The target is a carrier domain-containing protein from an unclassified Roseivirga, and the sequence shown may be just one domain of it. Its site combines helices bearing several hydrophobic side chains with neighbouring loops.

Target sequence: MTIEEIVSEVFNVSKEEVTEEKKFFDFAAWDSMSHMMLITTVEDSFQIQFEGEEIITMETIGQLKTLVSEKSTK

The binder was an antibody Fv, which began as: VH: QVQLVESGGGLVKPGGSLRLSCAASGFSIKYNELSWVRQAPGKGLEWVGRIFPVAYSYTTDYAAPVKGRFTFSRDDSKNTLYLQMSSLKTEDTALYYCTTLELVLNYKYSFKQYWGQGTLVTVSS VL: DIQMTQSPSSLSASVGDRVTITCRASQSISTYLNWYQQKPGKAPKFLIYAASYLMGGVPSRFRGSGSGTDFTLTISSLQPEDFATYYCQQPQGRPRTFGQGTKVEIK

Folding the sequences together gives this model.
Amino acid sequence: MTIEEIVSEVFNVSKEEVTEEKKFFDFAAWDSMSHMMLITTVEDSFQIQFEGEEIITMETIGQLKTLVSEKSTK
Amino acid sequence: QVQLVESGGGLVKPGGSLRLSCAASGFSIKYNELSWVRQAPGKGLEWVGRIFPVAYSYTTDYAAPVKGRFTFSRDDSKNTLYLQMSSLKTEDTALYYCTTLELVLNYKYSFKQYWGQGTLVTVSS
Amino acid sequence: DIQMTQSPSSLSASVGDRVTITCRASQSISTYLNWYQQKPGKAPKFLIYAASYLMGGVPSRFRGSGSGTDFTLTISSLQPEDFATYYCQQPQGRPRTFGQGTKVEIK
Repeated sequence: MTIEEIVSEVFNVSKEEVTEEKKFFDFAAWDSMSHMMLITTVEDSFQIQFEGEEIITMETIGQLKTLVSEKSTK
Repeated sequence: QVQLVESGGGLVKPGGSLRLSCAASGFSIKYNELSWVRQAPGKGLEWVGRIFPVAYSYTTDYAAPVKGRFTFSRDDSKNTLYLQMSSLKTEDTALYYCTTLELVLNYKYSFKQYWGQGTLVTVSS
Repeated sequence: DIQMTQSPSSLSASVGDRVTITCRASQSISTYLNWYQQKPGKAPKFLIYAASYLMGGVPSRFRGSGSGTDFTLTISSLQPEDFATYYCQQPQGRPRTFGQGTKVEIK
């Protein structure tokens, strides 16, 4: 699954709403719990692991995509 | 000892104002989403709203009945959440709780929940 | 606002009984449903998130299920400490909203 597909499913929004500038706060369903649902779904889908600092400071879709790209090439 | 302690409740007339505080100890609120939940005497729970941490510019999200009358703020340096209430109505009478979830980043992700004891606001003539 | 309707409003049960509480949302909320427990004079306790995931320290006799609009909280063998009021809450929409509660009383 793409990051856009995962975000769309986790936050129950259309893929068109998922842009790199989008902040997680802008999704109505976003909160501390759904953030971790997103993180674990991405980790499982891409076979990667995020560090704690990355999880608590992540603000935008673009930041998520960058971290996934960096971790996937290792 | 981890604690959330609300204060500032009391008796106020309709149209009045009141400021509630929620002081945290034993953990830092800096990275936490913090919420207010209220409960009228003998009634169910009602979500009042939330305030996000600094990463989201302290943005706020309010329930419709309080929007425009209640304002949340926080002072991370004092580890304290505030609720400024204005234009109070009798239907605002309730025990007001603050609550948060602490993300614990050990081996697996987990959440610890924290609730205060509540502070009573009574709006009556 | 998304309305949450619980059923029943109250029930009486004996220790060891299987208890089922339902929660219905006014529109689809996917799996975005939380369950809370509250004992008299106490702050609420968060039990279940995402319809089915137990918070840490919650006994395995509690089970949540459902998606869309219809959700269930089941207690497989009621214990003395489970007599309380249970609330569902949807965290999918803004504002978040609670159900009206289900009081579980000793028979």

Nothing here was measured: every structure and every effect on binding is a computed prediction. Antibody residues carry H: or L: for the heavy or light chain and are numbered sequentially along each chain shown, while target residues have no prefix. Each mutant was made from the baseline, the best design up to that point, and compared with it.

## Mutant 1: L:P91T

L:Pro91, in CDR-L3, only grazed the target loop at Ala28, Ala29 and Asp31. With threonine there, predicted affinity increased, and the mutant became the baseline. L:Thr91 brushed the same residues just as lightly, so its contacts did not explain the gain. Removing proline's backbone constraint may have let CDR-L3 settle more comfortably.

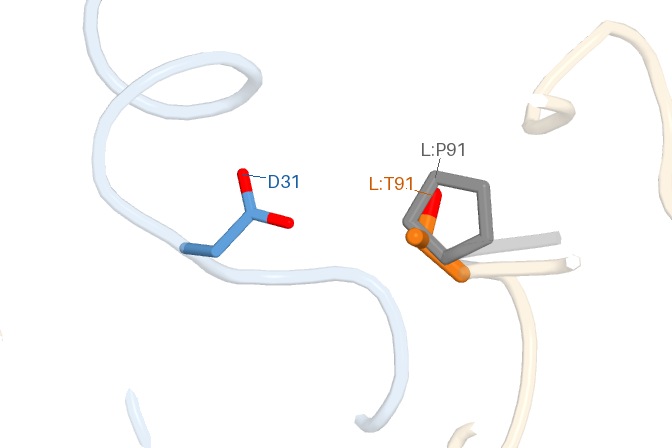
L:P91T is shown beside Asp31, with the old side chain in gray, the new one in orange and the target in blue. These views use one predicted model apiece and draw its polar contacts as dashes; the text follows the consensus of the predictions, so the two can differ.

## Mutant 2: H:F111N

The ring of H:Phe111, in CDR-H3, lay against Ser32, Met33 and Met36 on a target helix. Replacing it with asparagine decreased predicted affinity, and the substitution was dropped. H:Asn111 held on to Met33 alone, although H:Leu103 picked up Ile56. A small polar amide was probably a poor partner for the greasy methionine side chains.

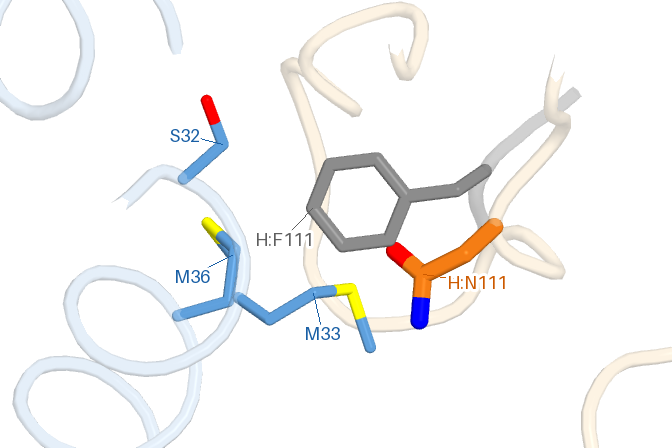
H:F111N is shown with target residues Ser32, Met33 and Met36.

## Mutant 3: H:L103F + H:F111V

This CDR-H3 pair enlarged H:Leu103, which rested on Met36, and shrank H:Phe111, which covered Ser32, Met33 and Met36. Predicted affinity decreased, so the baseline stood.

H:Phe103 touched Met36 and Ile56, while H:Val111 reached only Met33. Elsewhere, H:Lys108 gained a salt bridge to Glu43 and L:Tyr49 a hydrogen bond to the Ser34 backbone, but L:Ala50 lost Met37. Redistributing the bulk may have disturbed the fit along the helix, though neither substitution could be blamed individually.

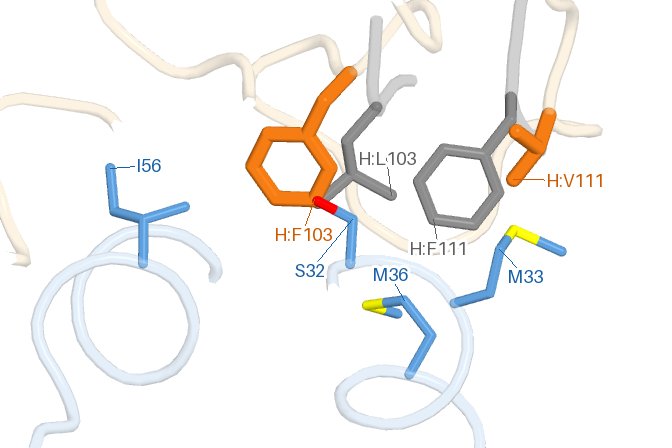
H:L103F + H:F111V is shown against Ser32, Met33, Met36 and Ile56.

## Mutant 4: L:Q92W

L:Gln92, in CDR-L3, hydrogen-bonded to Asn12, and its backbone paired with that of Ala29. Tryptophan brought a decrease in predicted affinity and was not kept. The backbone pairing survived, but L:Trp92 merely leaned on Asn12. The target's amide seemed to prefer a hydrogen-bonding partner here to a large ring.

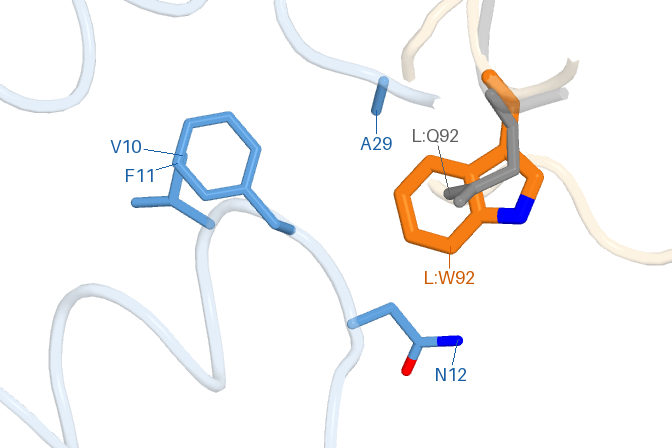
L:Q92W appears with Val10, Phe11, Asn12 and Ala29.

## Mutant 5: H:L105I

H:Leu105, in CDR-H3, sat against Gly52, where the lack of a side chain allows close approach to the helix. Isoleucine left predicted affinity about the same, and leucine stayed. H:Ile105 made the same contact, suggesting that the branching of this hydrophobic side chain mattered little.

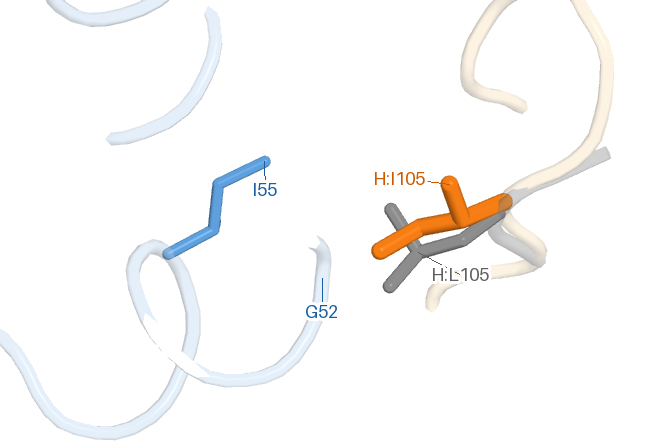
H:L105I is drawn next to Gly52 and Ile55.

## Mutant 6: H:Y109K + L:Y32N

H:Tyr109, in CDR-H3, lay on Met36 and Thr40. L:Tyr32, in CDR-L1, touched Ala29 and Ser34 and hydrogen-bonded to the Val10 backbone. When both were replaced, predicted affinity increased, and the pair entered the baseline.

H:Lys109 ran along Met36, Glu43 and Ile55, formed a salt bridge with Glu43 and hydrogen-bonded to the Phe50 backbone. L:Asn32 made only glancing contacts. H:Leu103 gained Ser32, and H:Leu105 gained Met36 and Ile55. In exchange, H:Tyr31 left Ile56, and H:Arg50 and H:Tyr56 lost their bonds to the backbones of Trp30 and Met58, respectively.

Lysine plausibly suited this spot because its hydrocarbon stem can cross a hydrophobic surface and deliver a positive charge to the acid beyond. The gain, however, belonged to the pair, since neither substitution was tested alone.

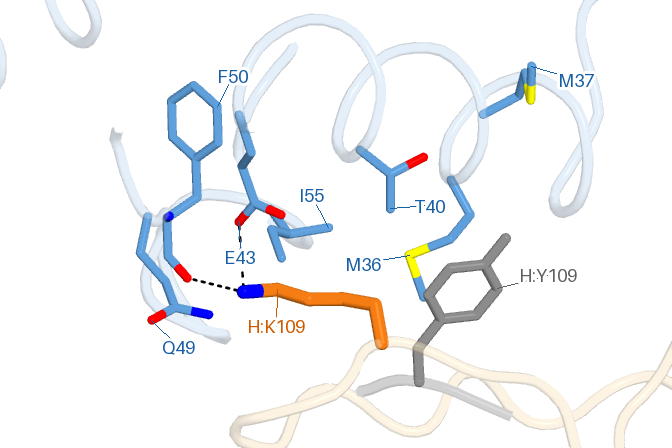
H:Y109K is shown among Met36, Thr40, Glu43, Phe50 and Ile55.

## Mutant 7: H:A55Q

H:Ala55, in CDR-H2, had no lasting contact with the target. Predicted affinity was essentially unchanged by glutamine, which was not adopted. The longer side chain just skimmed Ile56, probably too lightly to matter.

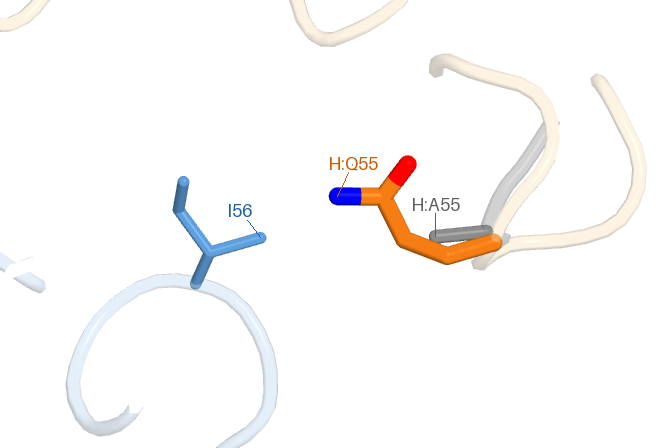
H:A55Q is shown near Ile56.

## Mutant 8: H:T59V + H:K109N + L:R94W

H:Thr59, in CDR-H2, touched Phe25. H:Lys109 held its salt bridge to Glu43 and its contacts with Met36, Phe50 and Ile55. L:Arg94, in CDR-L3, bonded to the Phe25 backbone and rested on Ala28. Together the three substitutions decreased predicted affinity, and all were discarded.

H:Val59 still met Phe25, and L:Trp94 stayed on Ala28, bonding to that residue's backbone instead. H:Asn109 scarcely reached Met36 and Glu43, and the neighbouring contact changes seen in mutant 6 were reversed. Losing lysine's length and charge was a likely contributor, although it was not isolated.

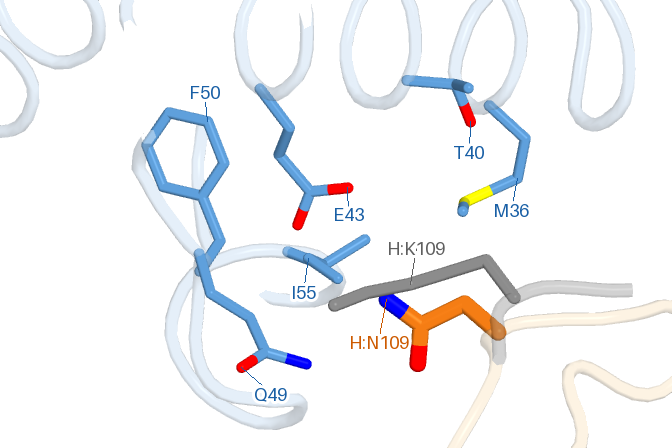
H:K109N appears with Met36, Glu43, Gln49, Phe50 and Ile55.

## Mutant 9: H:E33K + H:L101R

H:Glu33, in CDR-H1, hydrogen-bonded to the backbone and side chain of Ser32, while H:Leu101, in CDR-H3, lay against Met33. With positive residues at both positions, predicted affinity decreased sharply, and the baseline was retained.

The antibody was modelled in a different pose, with H:Lys33 bonding to the Phe50 backbone and H:Arg101 forming a salt bridge with Glu53. Lysine cannot accept hydrogen bonds as glutamate does, and arginine brings charge to a hydrophobic contact, so either could have undermined the original arrangement.

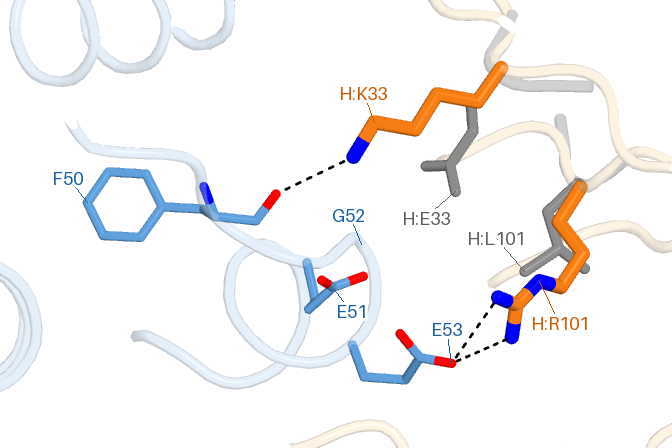
H:E33K + H:L101R is shown with Phe50, Glu51, Gly52 and Glu53, with the old binder superimposed on the new pose.

## Mutant 10: H:R50F + H:Y56W

In CDR-H2, H:Arg50 now only brushed Ala28, Trp30 and Asp31, whereas H:Tyr56 pressed against Phe25 and Trp30. The double substitution made no appreciable difference to predicted affinity and was not carried forward.

H:Trp56 kept those aromatic partners, added His35, Ile56 and Glu59, and bonded to the Met58 backbone. H:Phe50 grazed Asp31. Among other shifts, H:Phe52 lost Phe25, and H:Glu33 came close to the similarly charged Asp31. Repulsion between these acids, with the arginine gone, may have offset the broader packing.

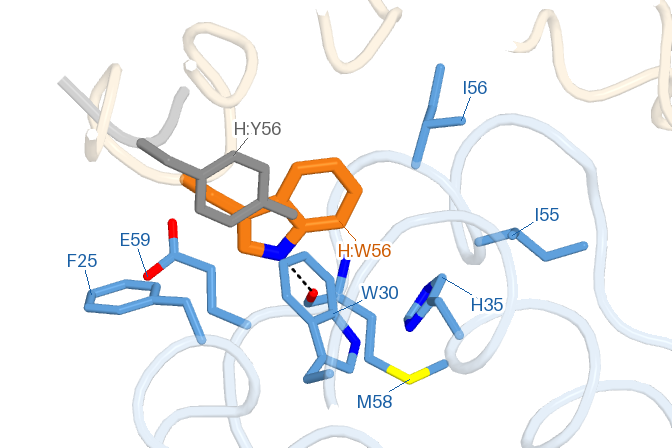
H:Y56W is drawn with Phe25, Trp30, His35, Ile56, Met58 and Glu59.

## Mutant 11: H:E33G + H:F111W + L:R96N

H:Glu33 bonded to Ser32, and H:Phe111 covered Met33 and Met36. L:Arg96, in CDR-L3, formed a salt bridge with Asp31 and bonded to the backbones of Ala28 and Ala29. A large decrease in predicted affinity followed their replacement, and the mutant was set aside.

Neither H:Gly33 nor L:Asn96 maintained contact with the target, and H:Leu103 and H:Leu105 lost some packing. H:Trp111 still covered both methionines and added Ser32. The missing polar interactions were therefore the likelier cause, though the larger ring could also have contributed.

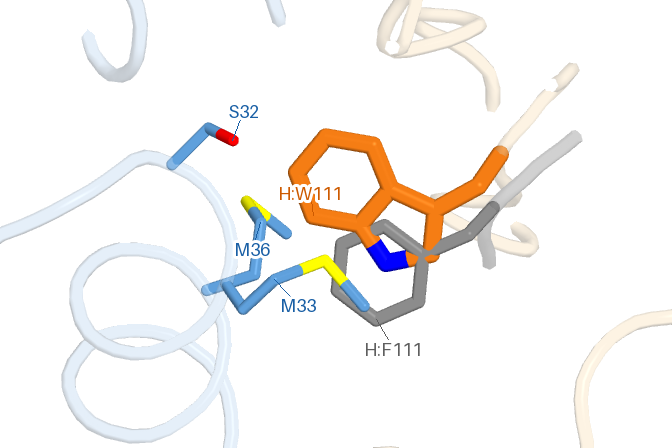
H:F111W is shown against Ser32, Met33 and Met36.

## Mutant 12: H:Y107R

H:Tyr107, in CDR-H3, made only faint contact with Gln49. With arginine, predicted affinity held roughly steady, so tyrosine remained. H:Arg107 bonded to Gln49 through its own backbone, which suggested that the side chain had little role.

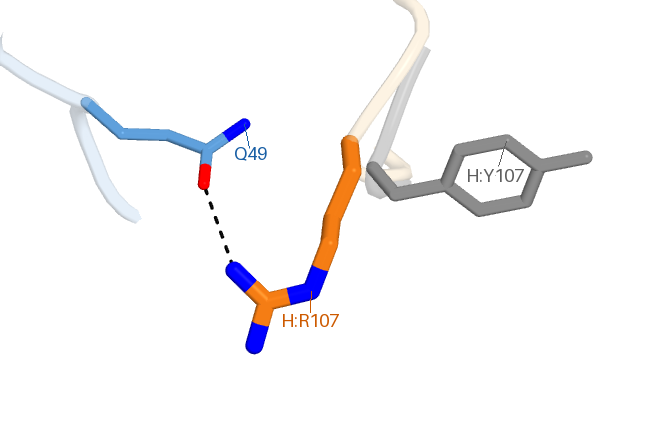
H:Y107R appears beside Gln49.

## Mutant 13: H:E33Y

Here H:Glu33, the hydrogen-bonding partner of Ser32, was changed on its own. Tyrosine decreased predicted affinity and was rejected. H:Tyr33 lay against Asp31 and H:Phe111 regained contact with Ser32, but the hydrogen bonds to that serine were gone. This was the cleanest evidence that the carboxylate mattered, probably because it could engage the serine's backbone and hydroxyl together.

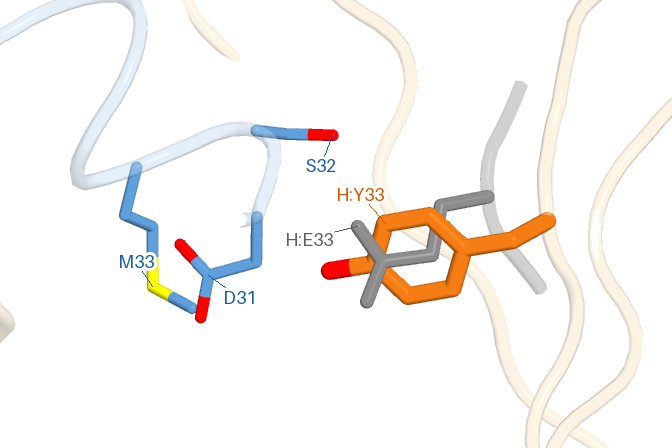
H:E33Y is shown with Asp31, Ser32 and Met33.

## Mutant 14: H:S28T + H:F111V + L:S30G

H:Ser28, in CDR-H1, made no persistent contact, H:Phe111 lay on Met33 and Met36, and L:Ser30, in CDR-L1, touched Asn12. This combination increased predicted affinity and became the baseline.

H:Thr28 stayed clear of the target, and L:Gly30 only skimmed Asn12. H:Val111 kept both methionines, L:Met55 joined in against Met33, and L:Arg94 lost its packing with Ala28. In mutant 3, valine had missed Met36, so its fit apparently depended on its neighbours. The smaller side chain may have let the light chain close around Met33, but no single substitution could be credited.

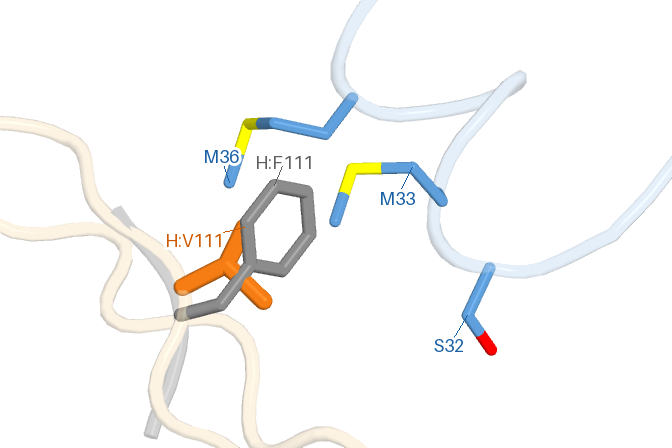
H:F111V is drawn with Ser32, Met33 and Met36.

## Mutant 15: H:E33I + H:L103F

H:Glu33 still bonded to Ser32, and H:Leu103 nestled against Ser32 and Met36. Predicted affinity decreased steeply when both were changed, leaving the baseline in place.

H:Ile33 touched Asp31 without replacing the hydrogen bonds, and H:Phe103 hardly met Ser32. H:Leu105 lost Gly52, H:Lys109 lost Met36 and L:Met55 lost Met33, although L:Asn32 gained a bond to the Val10 backbone. Removing a polar anchor while adding bulk nearby probably loosened the wider interface.

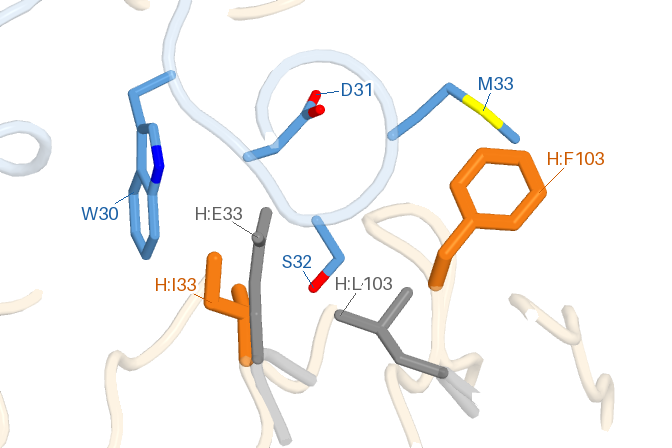
H:E33I + H:L103F is shown with Trp30, Asp31, Ser32 and Met33, with the old binder superimposed on the new pose.

## The resulting design

The best design overall was mutant 14, which carried H:S28T + H:Y109K + H:F111V + L:S30G + L:Y32N + L:P91T. Its predicted affinity had increased greatly over the starting design, and its interface was modelled with confidence.

Final sequence: VH: QVQLVESGGGLVKPGGSLRLSCAASGFTIKYNELSWVRQAPGKGLEWVGRIFPVAYSYTTDYAAPVKGRFTFSRDDSKNTLYLQMSSLKTEDTALYYCTTLELVLNYKKSVKQYWGQGTLVTVSS VL: DIQMTQSPSSLSASVGDRVTITCRASQSIGTNLNWYQQKPGKAPKFLIYAASYLMGGVPSRFRGSGSGTDFTLTISSLQPEDFATYYCQQTQGRPRTFGQGTKVEIK

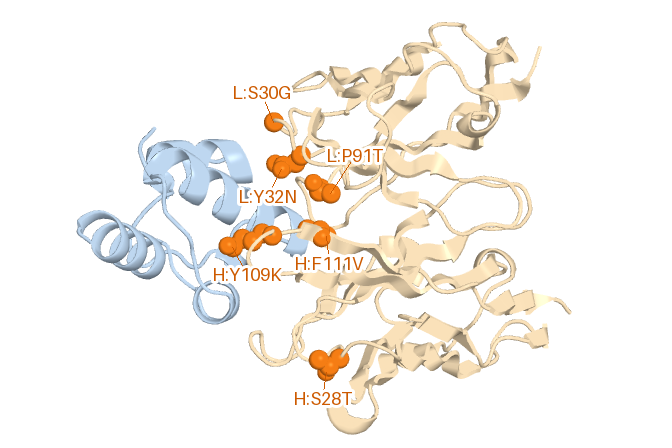
The whole final complex is shown with the target in pale blue, the binder in pale orange and the side chains that differ from the start as orange spheres.

## What this target wants from a binder

The predictions favored polar anchors around Asp31 and Ser32. Glutamate at H:33 had the strongest support, as the partner of Ser32, and glutamine at L:92 suited Asn12 better than tryptophan did. Arginine at L:96 paired with Asp31 and the adjoining backbone, although it was only replaced alongside other residues.

Along the helices, the favored side chains were hydrophobic and moderate in size: leucines at H:101 and H:103, leucine or isoleucine at H:105, and phenylalanine or, with suitable neighbours, valine at H:111. These covered Met33, Met36 and the surface around Gly52. The best design also had lysine at H:109 reaching Glu43, and aromatic rings at H:52 and H:56 against Phe25 and Trp30.

The predictions argued against removing the H:33 carboxylate or placing a small polar residue at H:111. Less certainly, because they were seen only in combinations, they disfavored phenylalanine at H:103, arginine at H:101 and a short neutral side chain at H:109. The substitutions tried at the peripheral positions H:55 and H:107 offered no predicted benefit.